# Fitting a nanobody to a greasy helical surface

How do you cover a patch of phenylalanines and aliphatic side chains without stranding the polar groups at its rim? That is the problem posed by this mostly helical site on a STAS/SEC14 domain-containing protein from Flavobacteriaceae.

The target: MISTFEFADNVAGILIKEDLTSEIMEQVHQLILEQVNFDEKINLYVEIEDGLHVSMPAFFKDVTFKFKNSAKFNKIAVVTNLDWFQNMMEIKDLLMEADVKSFTIENRLKAISWIAE

The starting nanobody: EVQLVESGGGLVQPGRSLTLSCAASGFTGGIAITGWYRQAPGKQRELVAAILITVPGYADSVKGRFTISRDNAKNSIYLQMNSLRPEDTALYYCARERLSRDEDNILYWGQGTQVTVSS

Structure prediction before any mutation:
Amino acid sequence: MISTFEFADNVAGILIKEDLTSEIMEQVHQLILEQVNFDEKINLYVEIEDGLHVSMPAFFKDVTFKFKNSAKFNKIAVVTNLDWFQNMMEIKDLLMEADVKSFTIENRLKAISWIAE
Amino acid sequence: EVQLVESGGGLVQPGRSLTLSCAASGFTGGIAITGWYRQAPGKQRELVAAILITVPGYADSVKGRFTISRDNAKNSIYLQMNSLRPEDTALYYCARERLSRDEDNILYWGQGTQVTVSS
Repeated sequence: MISTFEFADNVAGILIKEDLTSEIMEQVHQLILEQVNFDEKINLYVEIEDGLHVSMPAFFKDVTFKFKNSAKFNKIAVVTNLDWFQNMMEIKDLLMEADVKSFTIENRLKAISWIAE
Repeated sequence: EVQLVESGGGLVQPGRSLTLSCAASGFTGGIAITGWYRQAPGKQRELVAAILITVPGYADSVKGRFTISRDNAKNSIYLQMNSLRPEDTALYYCARERLSRDEDNILYWGQGTQVTVSS
């Protein structure tokens, strides 16, 4: 299940509760694009439920999407316990103009506080 | 001229190892995903392993057995394939996908190198 929500001005929230195949990742990207403003950058909060699997093709599809759409985002919070998202933090500045932070699920409230600033 | 040249394929017994190499030439700077695809007869080409800058990724079927690495000095990537199984038999391609903000990404392919795993 993929859910969208709004909890602060100019913050798009996505909650992912199913394994991320390439097909599911495309659906996530389409939902994100539906919330993008033409004139202003948005903040993006993405939470991935614990215990889910992300396929390698889905992962690289997501990297490509974020690279191509980098100018549309101001802040991106990724809330997940998946360790290979943490590996991306080492190279994020080479890929993104946006300010990107990852948080564990235990630290969800810190992510919410940061993205709303 | 842009080229990707694979080597290291061959016939091996199950349980053995091979190292594939891909030498890249003619590429300019930019951010790219570079990696290995494979295609068995009658099947679609599938992504096996790839590396973006320093971050590797693996298909589930090979995770723990295969390792991708990069040698920037030689402009090459490698696929170390351990504990090979008959189902790993395929034509293995090196590929490089240059990421672009303004256009479709450009995907380059090597010629392929055959890996055959049989008793």

All structures and outcomes here come from comparing computed models, not from measurements. Every swap is in the nanobody, and numbering runs sequentially along each chain.

## Across the binding loops

What happens with isoleucine 53 to glutamine, alanine 59 to serine and asparagine 105 to glycine? Predicted binding is greatly improved, making this the current lead. In CDR2, Gln53 keeps target Leu94 but releases Ile91. Elsewhere, binder Ile33 reaches target Val63, and binder Glu97 gains a hydrogen bond to target Thr64. Flexible glycine may help CDR3 settle, but no swap is isolated.

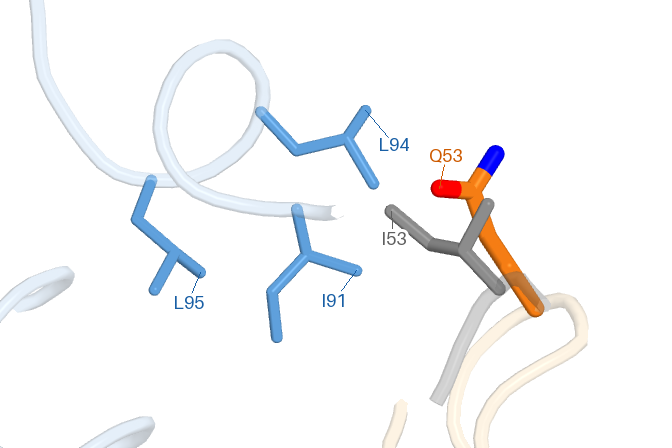
Isoleucine 53 to glutamine, with the old side chain gray, the new orange, and target Ile91, Leu94 and Leu95 blue. Here and below, any dashes link polar atoms that lie close in one sampled model; a bond that most other predictions lack is treated as absent in the text.

What about alanine 50 to isoleucine, tyrosine 58 to methionine and aspartate 104 to tyrosine? The modelled interaction gets much weaker, with no reliable placement. Binder Ala50 sat against target Phe60 and binder Asp104 paired with target Lys68, so crowding and lost charge are plausible causes.

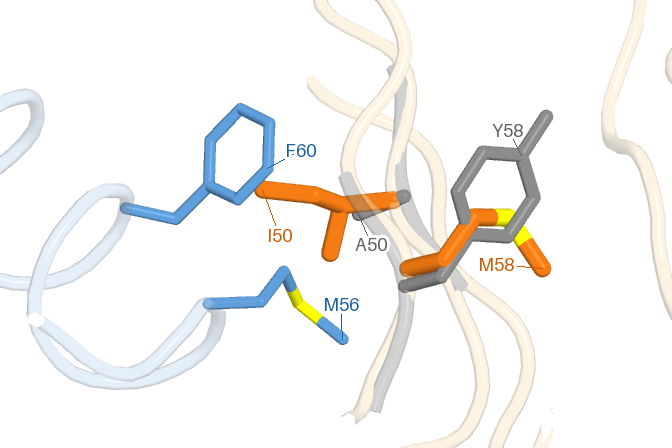
Alanine 50 to isoleucine and tyrosine 58 to methionine, overlaid on the earlier pose beside target Met56 and Phe60.

How do isoleucine 31 to leucine, tyrosine 58 to methionine, serine 100 to tryptophan and aspartate 104 to histidine fare? They are computed to be strongly unfavorable. CDR1's Leu31 still covers target Phe67 and Leu94, but histidine, lacking a negative charge, forfeits the salt bridge to target Lys68.

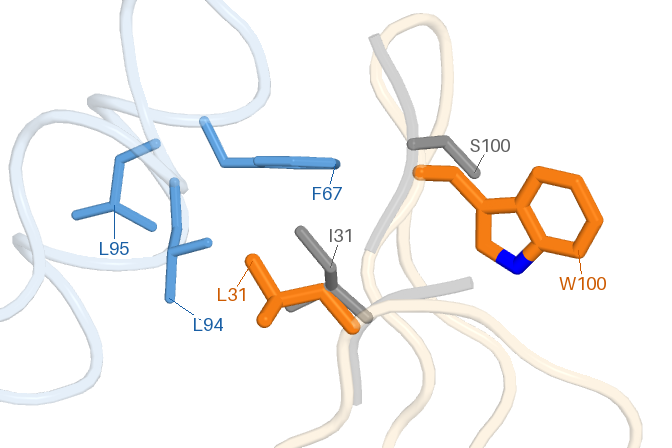
Isoleucine 31 to leucine and serine 100 to tryptophan, with target Phe67, Leu94 and Leu95.

What follows from glutamine 53 to leucine, glutamate 97 to leucine and glycine 105 to asparagine? Predicted binding is sharply reduced. Leu53 regains target Ile91, but Leu97 cannot hydrogen-bond through its side chain to target Thr64. CDR3 also rearranges its backbone bonds to target Lys68 and loses the salt bridge.

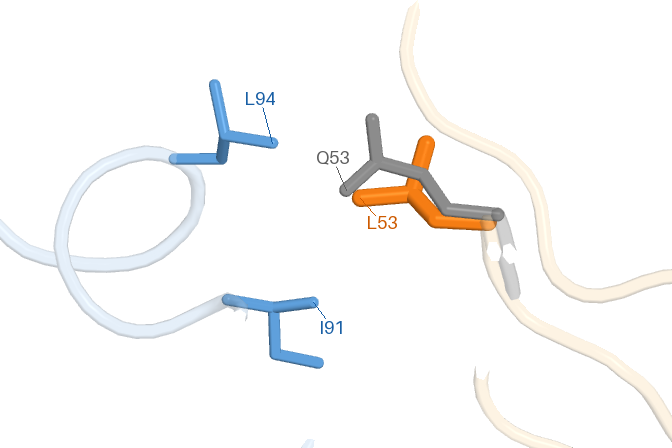
Glutamine 53 to leucine, beside target Ile91 and Leu94.

## Around the target's Phe60 and Ile91

What of isoleucine 33 to asparagine, alanine 50 to arginine, glycine 57 to aspartate and tyrosine 58 to arginine? This is a far poorer predicted binder, and its position is uncertain. Binder Ile33 and Ala50 both covered target Phe60, whose ring probably offers too little to repay burying polar groups.

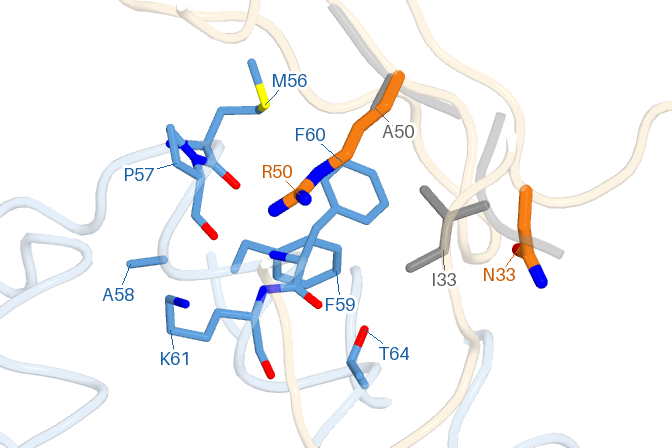
Isoleucine 33 to asparagine and alanine 50 to arginine, overlaid on the earlier pose near target Met56, Phe60 and Thr64.

Where do glutamine 53 to leucine, proline 56 to lysine, serine 59 to alanine and glycine 105 to asparagine take the design? It is predicted to bind much worse. Leu53 again reaches target Ile91, while the Val63 contact and Thr64 hydrogen bond disappear, even though binder Ile33 and Glu97 remain.

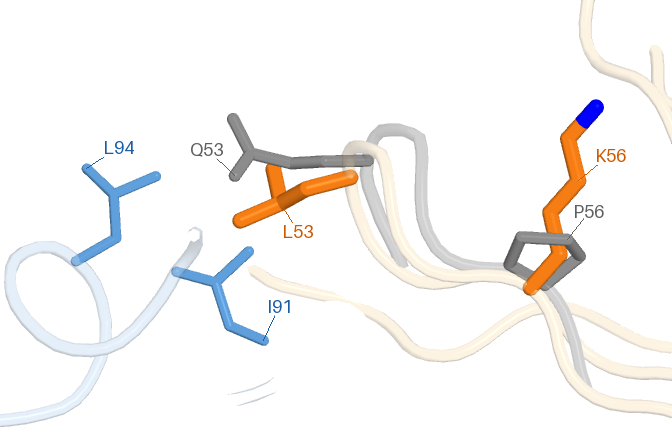
Glutamine 53 to leucine and proline 56 to lysine, with target Ile91 and Leu94.

What do three shorter side chains do: isoleucine 31 to valine, glutamine 53 to valine and glutamate 103 to aspartate? The modelled interaction gets far weaker. Val53 adds target Ile91, but Val31 no longer spans to target Leu94, and hydrogen bonds to target Thr64 and Lys68 go.

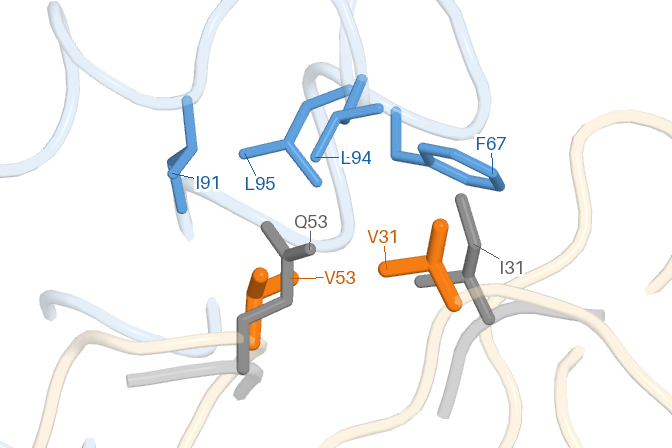
Isoleucine 31 to valine and glutamine 53 to valine, near target Phe67, Ile91 and Leu94.

And isoleucine 33 to phenylalanine, alanine 50 to methionine, glycine 57 to isoleucine and tyrosine 58 to isoleucine? This step is computed to be very unfavorable. Met50 and Ile57 add packing against target Met56, but binder Leu47, Val55 and Glu97 each lose a contact. The extra bulk may displace them.

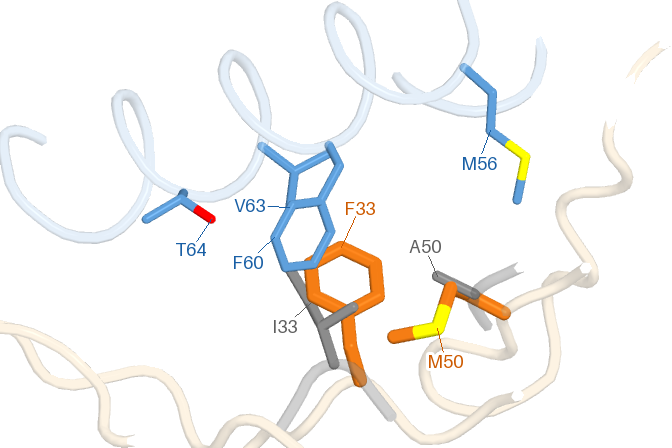
Isoleucine 33 to phenylalanine and alanine 50 to methionine, with target Met56, Phe60 and Val63.

## Along CDR2

What does proline 56 to lysine do alone? Predicted binding is improved, and this becomes the current lead. Proline only grazed target Phe60 and lysine finds no lasting partner, so the contacts do not explain the gain.

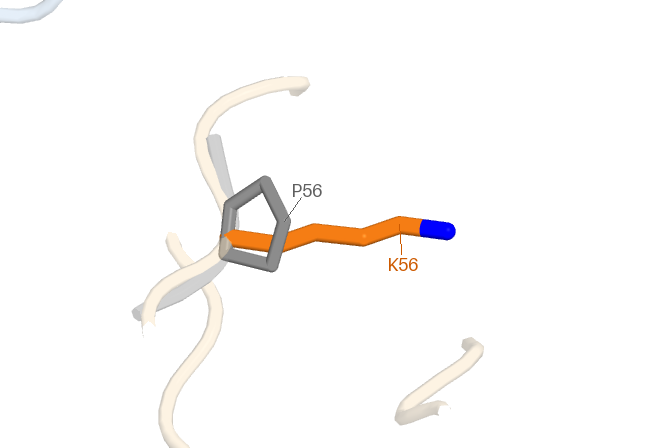
Proline 56 to lysine, with no target residue close enough to draw.

How about threonine 54 to glycine, valine 55 to proline and glutamate 97 to aspartate? The variant is predicted to bind far worse. Pro55 keeps target Phe59, Asn87 and Ile91, but Gly54 leaves target Glu90. Asp97 loses the bond to target Thr64, perhaps because it is one carbon shorter.

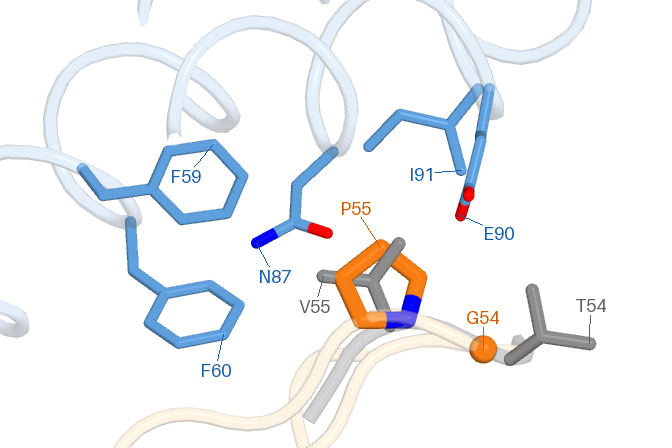
Valine 55 to proline and threonine 54 to glycine, near target Phe59, Asn87, Glu90 and Ile91.

What comes of isoleucine 51 to methionine, threonine 54 to lysine and valine 55 to asparagine? Predicted binding is reduced. Asn55 bonds to the backbone of target Asn87 but abandons Phe59 and Ile91, suggesting that one hydrogen bond does not repay the lost nonpolar packing.

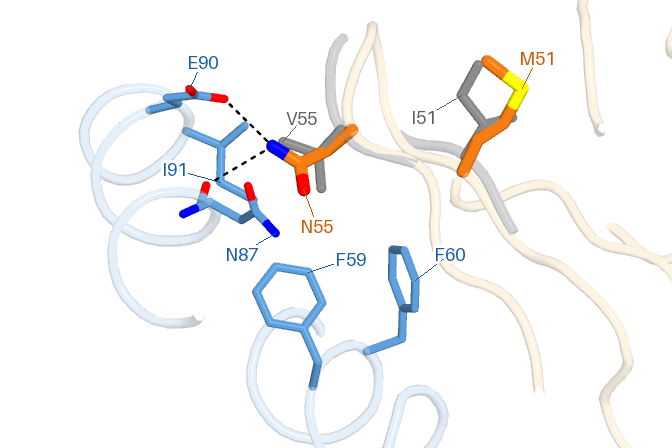
Valine 55 to asparagine and isoleucine 51 to methionine, with target Phe59, Phe60, Asn87 and Ile91.

What is the effect of isoleucine 33 to glutamate, glutamine 53 to lysine, glycine 57 to methionine and glutamate 97 to histidine? The modelled interaction gets much weaker. Met57 spreads over target Met56, Phe59 and Phe60. However, Glu33 loses target Val63 and puts a charge against Phe60, while His97 touches target Thr64 without the hydrogen bond.

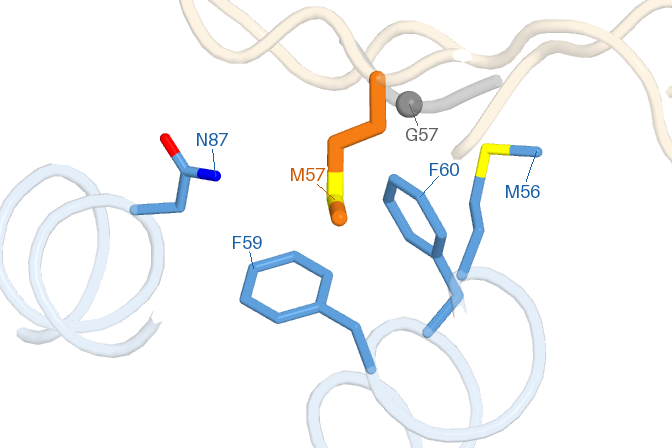
Glycine 57 to methionine, beside target Met56, Phe59 and Phe60.

## CDR3 and the rim of the site

How does the design respond to lysine 56 to alanine, arginine 98 to aspartate and arginine 101 to lysine? It is a poorer predicted binder. Arg101's branched tip hydrogen-bonded to target Ser70 and the backbones of Phe67 and Leu95. Lysine keeps the charge and the Phe67 packing, but none of those bonds.

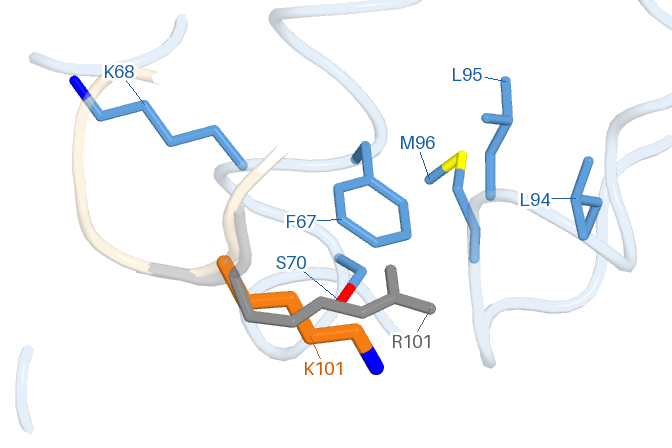
Arginine 101 to lysine, with target Phe67, Ser70 and Leu95.

What about alanine 50 to leucine, leucine 99 to aspartate, serine 100 to arginine and aspartate 102 to proline? They are computed to be highly unfavorable, leaving no trustworthy arrangement. Leu50 may crowd target Phe60, and Asp99 brings charge where leucine rested on target Thr64 and Phe67.

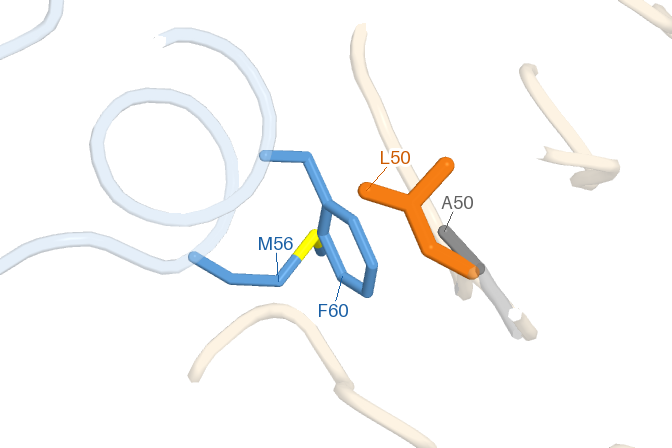
Alanine 50 to leucine, overlaid on the earlier pose beside target Met56 and Phe60.

What happens with glutamine 53 to valine, tyrosine 58 to aspartate, arginine 98 to aspartate and arginine 101 to proline? Predicted binding is greatly reduced. Pro101 touches target Phe67 without arginine's hydrogen bonds, and the bond to target Thr64 vanishes. New bonds from binder Asp102 to the target's backbone apparently cannot compensate.

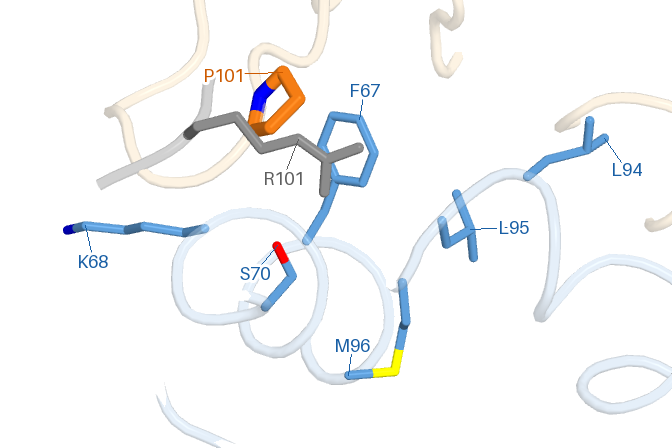
Arginine 101 to proline, near target Phe67, Ser70 and Leu95.

How do glutamine 53 to leucine, serine 59 to alanine, glutamate 97 to leucine and glycine 105 to asparagine combine? The result is predicted to bind much worse. Leu53 adds no partner, while the hydrogen bond to target Thr64 and the salt bridge to Lys68 both go, echoing the fourth step.

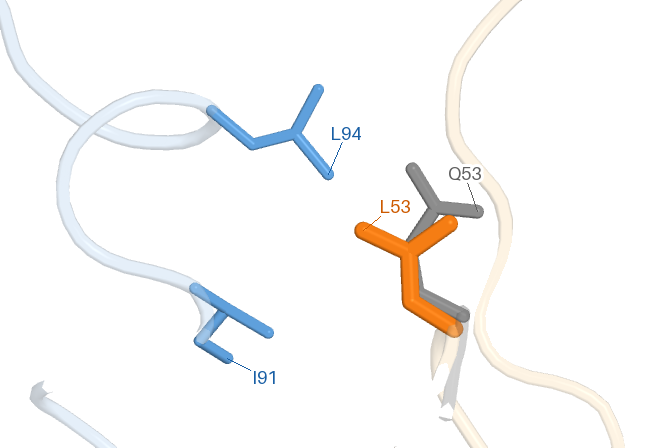
Glutamine 53 to leucine, with target Ile91 and Leu94.

What of glutamine 53 to aspartate, tyrosine 58 to methionine, serine 59 to alanine and serine 100 to leucine? The modelled interaction gets stronger, and this becomes the current lead. Asp53 stays against target Leu94, the other three only brush the target, and framework Asp60 gains a hydrogen bond to target His53. No single swap can take the credit.

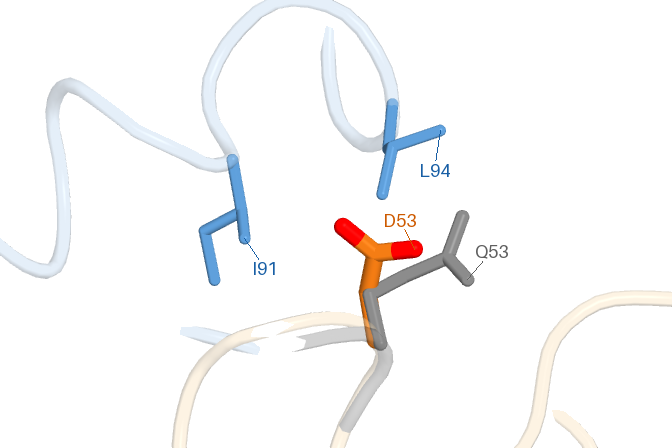
Glutamine 53 to aspartate, beside target Ile91 and Leu94.

## The whole interface

That design is the best overall, a far better predicted binder than the start. It carries forward Asp53, Lys56, Met58, Leu100 and Gly105.

Its sequence: EVQLVESGGGLVQPGRSLTLSCAASGFTGGIAITGWYRQAPGKQRELVAAILDTVKGMADSVKGRFTISRDNAKNSIYLQMNSLRPEDTALYYCARERLLRDEDGILYWGQGTQVTVSS

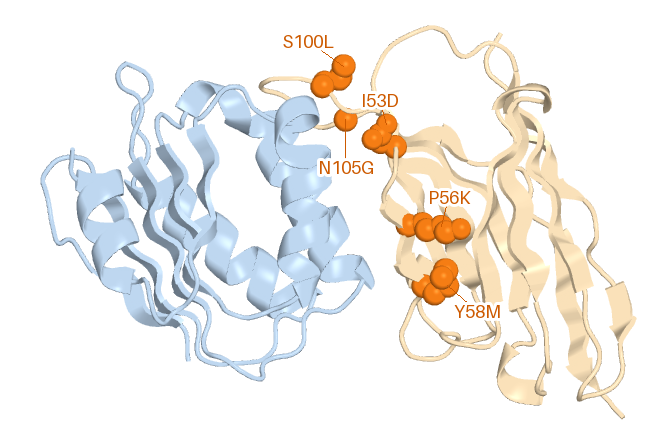
The final complex, with the target pale blue, the nanobody pale orange and changed side chains as orange spheres.

The predictions favor modest nonpolar side chains over the greasy patch: binder Ile31 and Leu99 on target Phe67, binder Ile33 and Ala50 on target Phe60, binder Leu47 on target Met56, and binder Val55 on target Phe59 and Ile91.

At the rim, they favor binder Arg101 for its hydrogen bonds, Asp104 opposite target Lys68, and keeping Glu97, which reaches target Thr64 in earlier leads. Lysine is preferred to proline at binder position 56, and the better combinations pair Gly105 with glutamine or aspartate at 53.

They disfavor bulk at binder position 50, polar groups at 33, 55 or 99, and extra packing bought at the cost of the rim's polar bonds. Most of these lessons are inferences from swaps made together.